Reading a predicted nanobody interface on TusB, one swap at a time

The target is the sulfurtransferase TusB from an unclassified Nitrospirota bacterium; the sequence shown may be one domain of it.
Target sequence: MIVMIKSAPDTTDGALGLNLATQSGADLVLMQNGVYFAQKNRLGTFSGNVYVMDDDKRLRGLKDSDLDERAKIIDYDKLTDIITGGKKVTGMF
The binder is a nanobody, a single-domain antibody of 114 residues.
Starting nanobody: QVQLVETGGGLVQPGGSLRLSCTASGFTDDFYFMTWYRQAPGKQRELVAVIIYPVGVTNYTDSVRGRFTISRDNTKNMVYLQMNSLKPEDTAVYYCNVNDNESWGQGTQVTVSS

Predicted starting complex, target first:
């Protein structure tokens, strides 16, 4: 199961996305304003894989040193690998 | 609500070609992905191909790589699946989807048989 988050951590949709991913044991794909979830101390008890879109991270001025150690920075080719990898996308938050 | 309409299926001999079309409506996202799935009788629905809008990056399951091409025309919300070198194991109902939403179209039947 994959949860995609486009919304910032301080939004209702962003928070709902993280809660769903945590409760379902999903992996996270963070894009647009959702990349701010990859900053340190933003993921709470979430324990799955964390993928961060490089373009969105760069556009927002986030440096690698700003990110949680678990964050895996990806491009769109890798995103298609994740989507085709057999896990269902359960939401776009 | 998302509405999906698949067309272009048919009966074809092994080695033949078909082009499937998908019209998707009822969403307004400026970033999304579209997928083709297929379901053979008695099997689960399986992913075949994906394209990410607007960047146009694609990928395929291994069983169709090099034979199938997913593409998008200049109009948003429409996607194609060009299927070449068809094999009997490609026989299935083909479905498109946007963002893996829970609503499905009726699909289009592809039958590869001599």

Both chains are numbered sequentially from their first residue, so the nanobody numbers follow no antibody scheme. Every structure and every outcome described here comes from a computer model; none has been measured in the laboratory. In bacteria such as E. coli, TusB belongs to a sulfur relay that helps modify transfer RNA.

The site on the target combines three surfaces. A helix offers Tyr76, Asp77, Leu79, Thr80, Asp81, Ile83 and Thr84, a mixture of greasy, polar and acidic groups. Strands contribute Met4, Met31 and Met53. Loops supply Lys6, Gln32, Val89, Thr90, Gly91 and Met92. The starting nanobody meets the helix mainly with CDR2: Val50, Ile52, Val55 and Val57 pack there, while Asn59 hydrogen-bonds to Thr80 and Asp81. In CDR1, Phe31 lies on Met31 and Tyr76, and Phe33 on Met4, Ile83 and Val89. In CDR3, Asn99 packs against Met92, Asp100 hydrogen-bonds to the backbone of Val89, and Glu102 forms a salt bridge with Lys88. Framework residue Leu47 adds a contact with Thr84.

Each variant below is compared with the parent, meaning the best design so far. The first parent is the starting nanobody.

1. The variant V50N/I52V/N59L/N99Q changes three CDR2 residues and one in CDR3, and it is expected to reduce affinity greatly. In the parent, Val50 packs on Thr80, Ile83 and Thr84, Ile52 on Tyr76, Leu79 and Thr80, and Asn99 on Met92. Asn59 hydrogen-bonds to Thr80 and Asp81. The model cannot place the variant reliably, so its new contacts cannot be read. Leucine at 59 cannot form side-chain hydrogen bonds, which may contribute, but the four swaps cannot be separated. The parent stays.

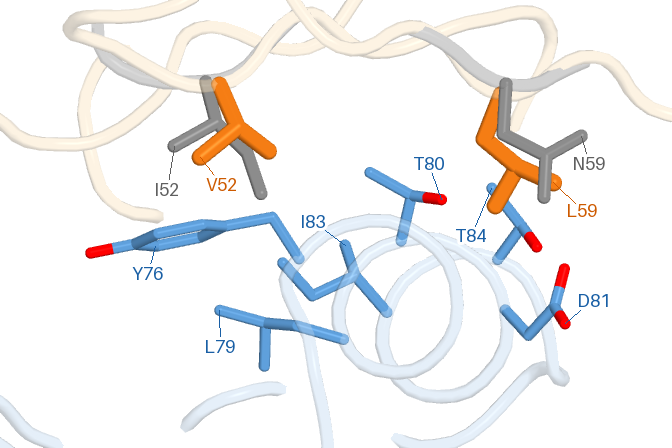
The swaps N59L and I52V, with the variant laid onto the parent's pose, near target residues Tyr76, Leu79, Thr80, Asp81, Ile83 and Thr84; old side chains are gray, new ones orange and the target's residues blue. These views use one predicted model apiece and draw its polar contacts as dashes; the text goes by what most predictions agree on, which may be fewer bonds.

2. The variant D29T/F31Y/N59D/D100G touches all three CDRs and is expected to reduce affinity greatly. Before the change, Asp29 only grazes the target's Lys6, Phe31 covers Met31 and Tyr76, Asn59 bonds to Thr80 and Asp81, and Asp100 reaches the backbone of Val89. Afterward the model settles on no dependable placement. Aspartate at 59 would bring a negative charge toward the target's own Asp81, a plausible source of repulsion, although any of the other swaps could share the blame. The parent is unchanged.

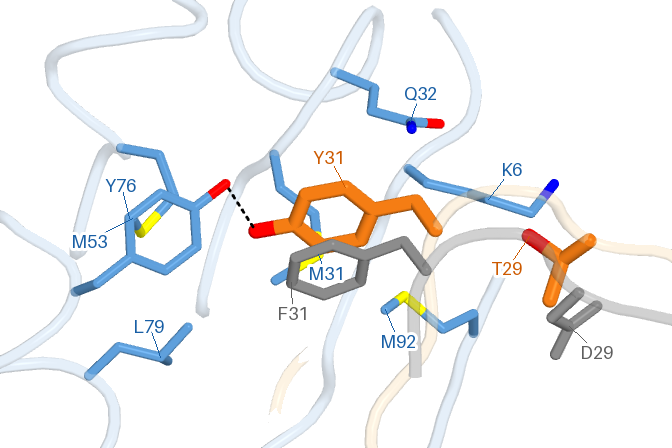
The swaps F31Y and D29T near target residues Lys6, Met31, Gln32, Met53, Tyr76, Leu79 and Met92.

3. The variant F31I makes a single swap in CDR1 and is expected to leave affinity about where it was. Phe31 packs on Met31 and Tyr76 of the target; Ile31 gives up both and rests on Gln32 instead. Elsewhere, the binder's Ile52 gains a contact with Ile83. The aromatic ring therefore does not seem essential at 31, perhaps because a smaller greasy side chain is also tolerated there. With no predicted gain, the swap is not carried forward.

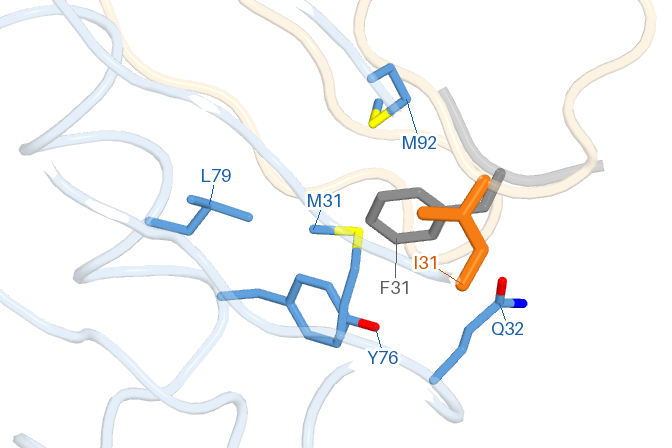
The swap F31I near target residues Met31, Gln32, Tyr76, Leu79 and Met92.

4. The variant F31L/F33M/V57T/D100G combines two CDR1 swaps with one each in CDR2 and CDR3, and it is expected to enhance affinity. Leu31 has no lasting contact where Phe31 had Met31 and Tyr76. Met33 keeps Met4 and Ile83 but leaves Val89. Thr57 keeps Tyr76 and Thr80 but leaves Asp77, and Gly100 merely brushes Val89 and Thr90, without the hydrogen bond Asp100 made. Asp29 now packs on Lys6, while Val50 loses Thr84 and Glu102 loses its salt bridge with Lys88. More contacts vanish than appear, so they do not explain the gain, and no single swap can claim it. This variant becomes the parent.

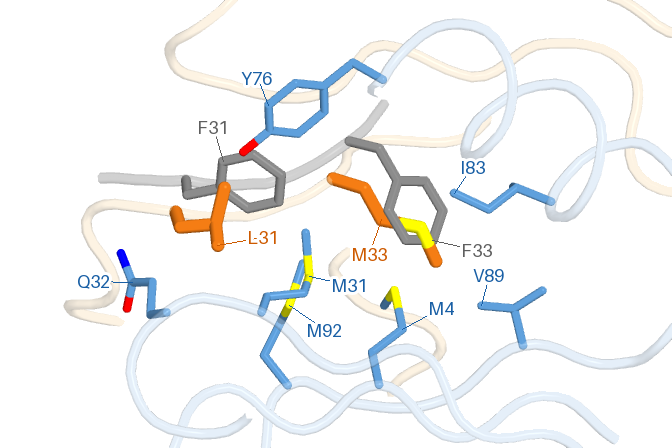
The swaps F33M and F31L near target residues Met4, Met31, Gln32, Tyr76, Ile83, Val89 and Met92.

5. The variant T57I exchanges one CDR2 side chain in the new parent, and it is expected to reduce affinity greatly. Thr57 packs on Tyr76 and Thr80. Ile57 holds on to both and also meets Asp77, so on contacts alone it looks no poorer. A possible reason is that a bulkier, purely greasy side chain sits badly beside a charged aspartate, where threonine is smaller and partly polar. The parent keeps Thr57.

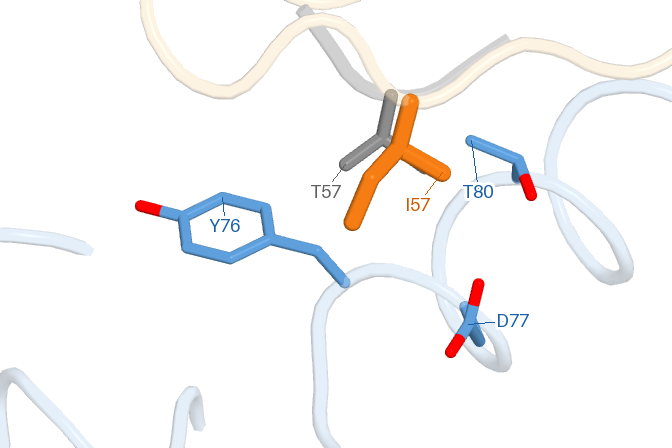
The swap T57I near target residues Tyr76, Asp77 and Thr80.

6. The variant N59Q lengthens one CDR2 side chain while keeping its amide group, and it is expected to reduce affinity greatly. Asn59 hydrogen-bonds to the target's Thr80 and Asp81 and packs on Thr80 and Thr84. With glutamine, the model finds no placement it can trust. Since the chemical group is the same, the extra length is the likely problem. The parent stays as it is.

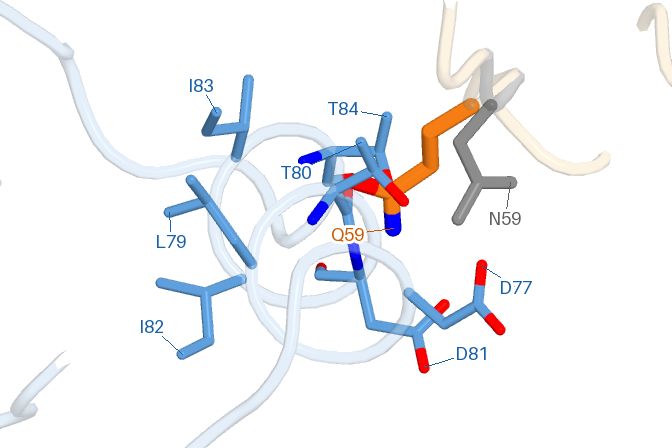
The swap N59Q, with the variant laid onto the parent's pose, near target residues Asp77, Leu79, Thr80, Asp81, Ile82, Ile83 and Thr84.

7. The variant N59S shortens the same side chain but leaves it polar, and it too is expected to reduce affinity greatly. The contacts at stake are again those with Thr80, Asp81 and Thr84, and once more the variant's position is too uncertain to read. Serine can hydrogen-bond, so polarity alone appears insufficient; it is probably too short to replace asparagine. Asn59 remains in the parent.

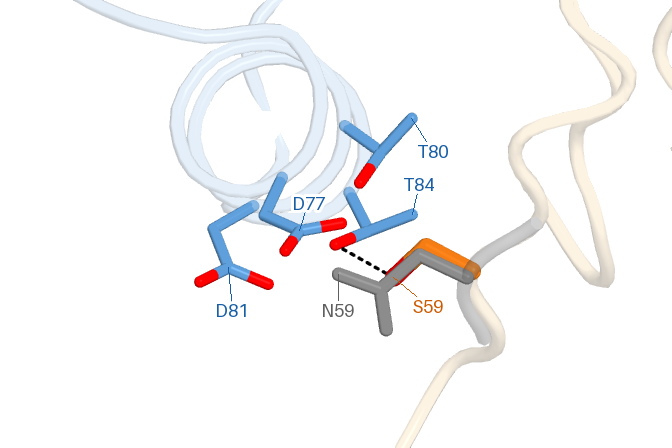
The swap N59S near target residues Asp77, Thr80, Asp81 and Thr84.

8. The variant V50N/V55H/T57I/G100N makes three swaps in CDR2 and one in CDR3, and it is expected to leave affinity roughly unchanged. The whole binder shifts on the target. Asn50 exchanges packing on Thr80 and Ile83 for a hydrogen bond to the backbone of Val89. His55 still packs on Tyr76 and adds a hydrogen bond from its own backbone. Ile57 now touches Tyr76, Leu79, Thr80 and Ile83, and Asn100 reaches Phe93. Leu31 gains Lys6, and Met33 trades Met4 for Gly91 and Met92, while Leu47 loses Thr84 and Ile52 loses Tyr76. Gains and losses may simply balance. Ile57 is tolerated here, away from Asp77, but only in a different pose and company. The parent is kept.

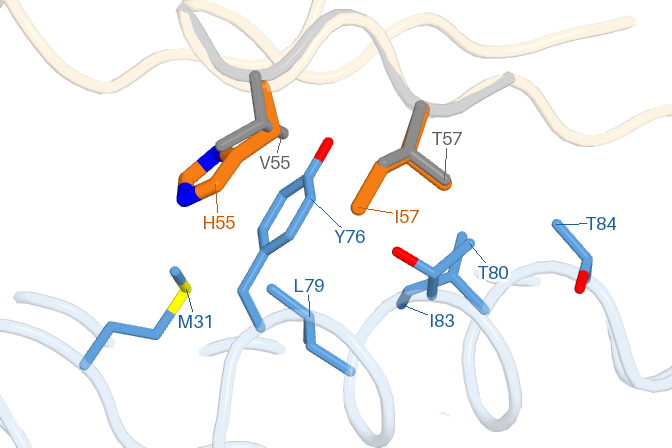
The swaps T57I and V55H, with the old binder laid onto the new pose, near target residues Met31, Tyr76, Leu79, Thr80, Ile83 and Thr84.

9. The variant I52V/T58G/N59Y/N99R alters three CDR2 residues and one in CDR3, and a large reduction in affinity is expected. In the parent, Ile52 packs on Tyr76, Leu79 and Thr80, Thr58 skims Thr80, Asn59 holds Thr80 and Asp81, and Asn99 lies on Met92. The model gives no reliable position for the variant. Tyrosine is much larger than asparagine and may not fit at 59, but the combination hides each swap's share. The parent does not change.

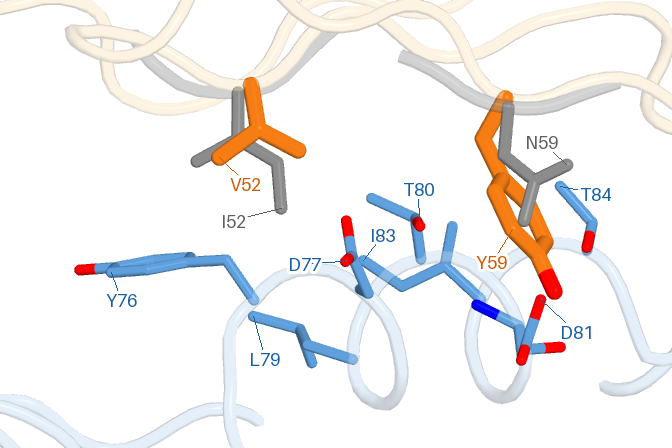
The swaps N59Y and I52V, with the variant laid onto the parent's pose, near target residues Tyr76, Asp77, Leu79, Thr80, Asp81, Ile83 and Thr84.

10. The variant L31I/V55T/T57V/G100D spreads four swaps over the three CDRs and is expected to reduce affinity. Ile31, like Leu31, has no lasting contact, and Thr55 packs on Tyr76 just as Val55 did. Val57 drops Tyr76 and picks up Asp77. Asp100 packs on Met4 and Gly91, hydrogen-bonds to the backbone of Gly91, and pairs backbone to backbone with Met92. Met33 gains Met92, but Asp29 loses Lys6. The richer CDR3 contacts do not bring a predicted benefit, and the contacts do not show which swap is responsible. The parent stands.

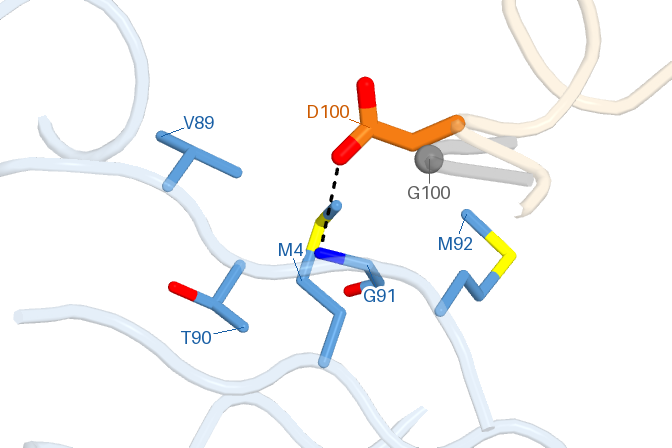
The swap G100D, with the old binder laid onto the new pose, near target residues Met4, Val89, Thr90, Gly91 and Met92.

11. The variant I52G/V55T/N99D/G100N pairs two CDR2 swaps with two in CDR3, and it is expected to reduce affinity greatly. Ile52 packs on Tyr76, Leu79 and Thr80, Val55 on Tyr76, and Asn99 on Met92, while Gly100 grazes Val89 and Thr90. No trustworthy pose emerges for the variant. Glycine at 52 removes an entire greasy side chain from the helix, which probably hurts, yet the other three swaps cannot be cleared. The parent is retained.

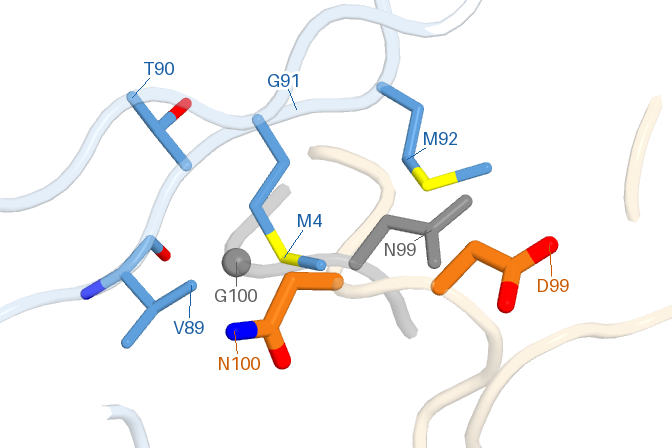
The swaps G100N and N99D near target residues Met4, Val89, Thr90, Gly91 and Met92.

12. The variant N101G makes one swap in CDR3 and is expected to enhance affinity. Asn101 has no lasting contact with the target, and Gly101 does little more than graze Gly91. So slight a touch hardly accounts for the gain. Perhaps glycine, being small, lets the loop settle more easily against the target. The variant becomes the parent, which now carries glycine at both 100 and 101.

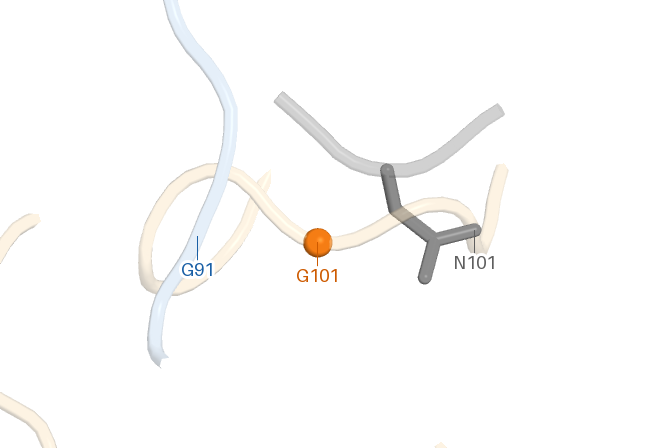
The swap N101G near target residue Gly91.

13. The variant P54R replaces a CDR2 proline with a long, positively charged side chain, and it is expected to enhance affinity. Pro54 lightly touches the target's Tyr76; Arg54 makes no lasting contact at all. The contacts therefore do not explain the improvement, and it would be unsafe to credit the arginine with a particular partner. The swap is carried forward into a new parent.

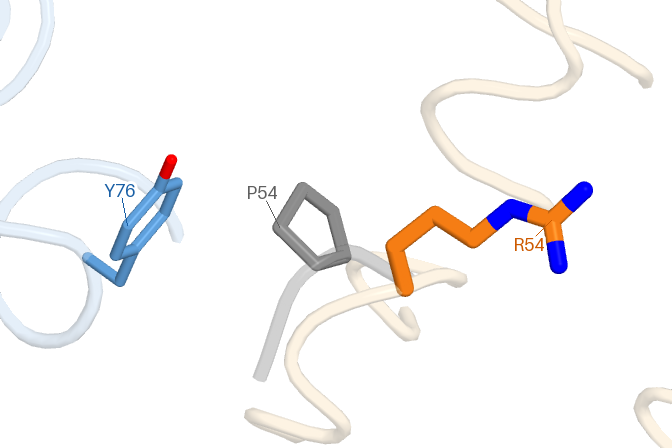
The swap P54R near target residue Tyr76.

14. The variant T58Y puts a large aromatic side chain at the edge of CDR2, and affinity is expected to stay about the same. Tyr58 skims Thr80 much as Thr58 did. Around it, Thr57 gains packing on Asp77, while Asn59 loses its hydrogen bond to Thr80. The added bulk probably finds little surface to cover. The parent keeps Thr58.

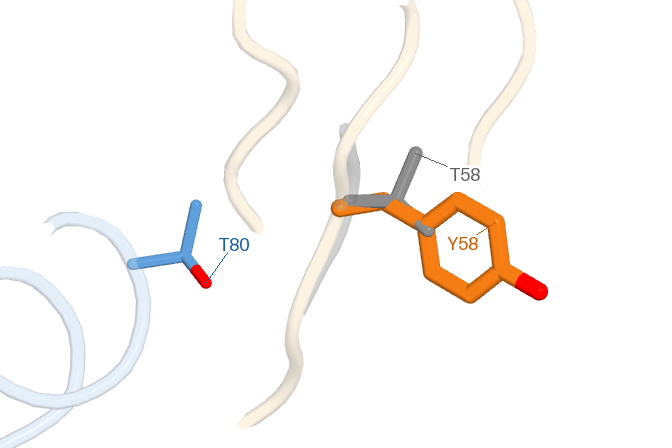
The swap T58Y near target residue Thr80.

15. The variant D29Y/Y32L/V50T/N99L changes two CDR1 residues, one in CDR2 and one in CDR3, and it is expected to reduce affinity greatly. In the current parent, Asp29 forms a salt bridge with Lys6, Tyr32 packs on Met31, Leu79 and Met92, and Val50 covers Thr80 and Ile83. Asn99 packs on Met92 and pairs with it backbone to backbone. The variant has no dependable pose. Tyrosine at 29 lacks the negative charge that answers Lys6, one likely loss among several that cannot be separated. The parent is unchanged.

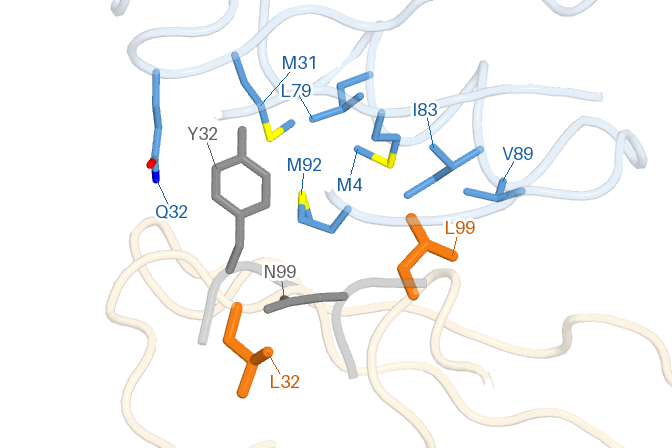
The swaps N99L and Y32L near target residues Met4, Met31, Gln32, Leu79, Ile83, Val89 and Met92.

16. The variant Y32P isolates one of those CDR1 positions, and it is expected to reduce affinity greatly. Tyr32 packs on the target's Met31, Leu79 and Met92; Pro32 keeps no lasting contact with any of them. Asn59 also loses its hydrogen bond to Thr80. Proline has no aromatic ring and is much smaller, so it probably leaves this greasy patch uncovered. Tyr32 stays in the parent.

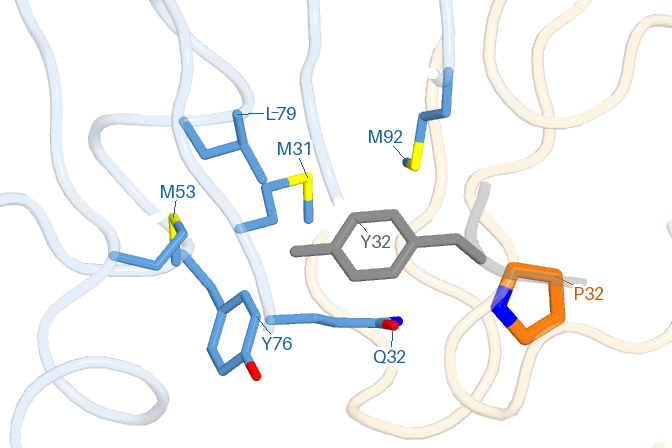
The swap Y32P near target residues Met31, Gln32, Met53, Tyr76, Leu79 and Met92.

17. The variant V55I/N99W/G100A/G101L adds bulk at one CDR2 position and three in CDR3, and it is expected to reduce affinity greatly. Ile55 still packs on Tyr76. Trp99 moves from Met92 to Gly91 and loses the backbone pairing with Met92. Ala100 loses the backbone pairing that Gly100 made with Gly91, and Leu101 finds no lasting contact. Glu102 gains Met92, but Asp29 loses Lys6 and Tyr32 loses Leu79. The larger side chains may crowd the loop away from its place, though their effects cannot be told apart. The parent remains.

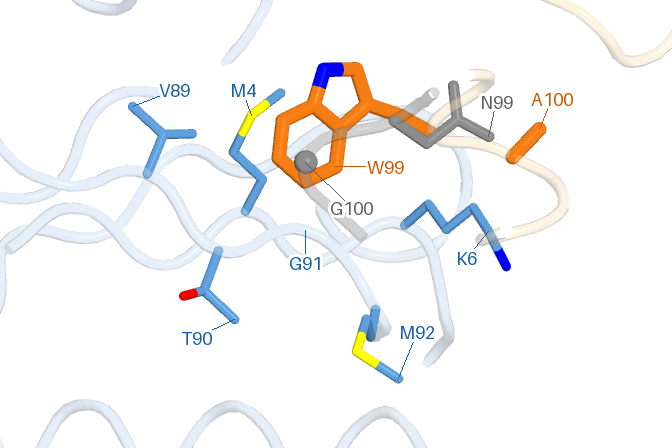
The swaps N99W and G100A near target residues Met4, Lys6, Val89, Thr90, Gly91 and Met92.

18. The variant G100A tests one of those CDR3 swaps alone, and it is expected to leave affinity about the same. Gly100 pairs backbone to backbone with Gly91. Ala100 keeps that pairing and also packs on Val89, Thr90 and Gly91. The added methyl group is small, which may be why it is tolerated without a clear benefit. The parent is kept.

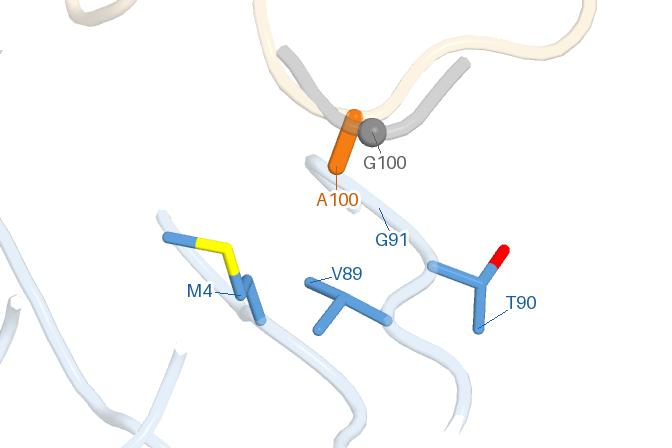
The swap G100A near target residues Met4, Val89, Thr90 and Gly91.

The best design is thus the parent that came out of P54R. It differs from the starting nanobody by F31L/F33M/P54R/V57T/D100G/N101G, and it is expected to enhance affinity greatly over that start.
Final nanobody: QVQLVETGGGLVQPGGSLRLSCTASGFTDDLYMMTWYRQAPGKQRELVAVIIYRVGTTNYTDSVRGRFTISRDNTKNMVYLQMNSLKPEDTAVYYCNVNGGESWGQGTQVTVSS

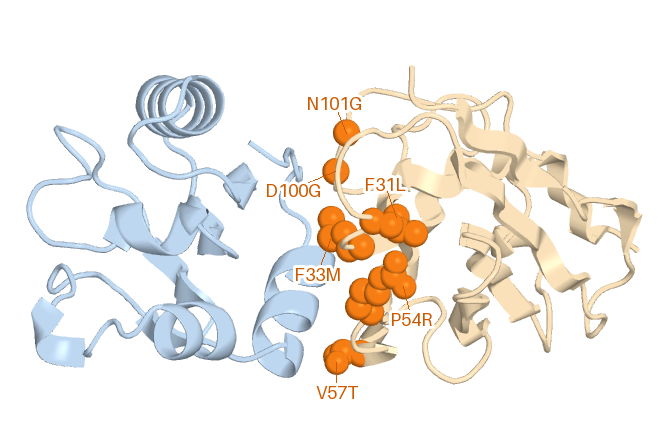
The whole final complex, with the target pale blue, the binder pale orange, and the side chains that differ from the start shown as orange spheres.

What does this target want from a binder? On the helix, the predictions favor asparagine at 59 above all. Glutamine and serine each fail alone, and leucine, aspartate and tyrosine appear only in failing combinations, so both size and polarity seem to matter beside Thr80 and Asp81. Nearby, greasy side chains at 50, 52 and 55 cover Tyr76, Leu79, Thr80 and Ile83. Their replacements were always tried in groups, so keeping them is a cautious choice rather than a proven need. Threonine suits 57, where isoleucine alone is predicted to be costly.

Across the methionine patch, the predictions favor an aromatic tyrosine at 32, spanning Met31, Leu79 and Met92; proline there is strongly disfavored. Methionine at 33 reaches Met4 and Ile83 in the best design, though its own effect was never isolated. Position 31 is more forgiving among greasy side chains. An acid at 29 suits Lys6, but this too was tested only in company.

Against the Gly91 and Met92 loop, the predictions favor a compact CDR3: asparagine at 99, glycine or alanine at 100, and glycine at 101. Bulk here is best avoided, although the evidence against it comes from grouped swaps. Arginine at 54 is favored for reasons the contacts do not reveal. That is a useful caution in itself: more contacts did not reliably mean a better prediction, and fewer did not always mean a worse one.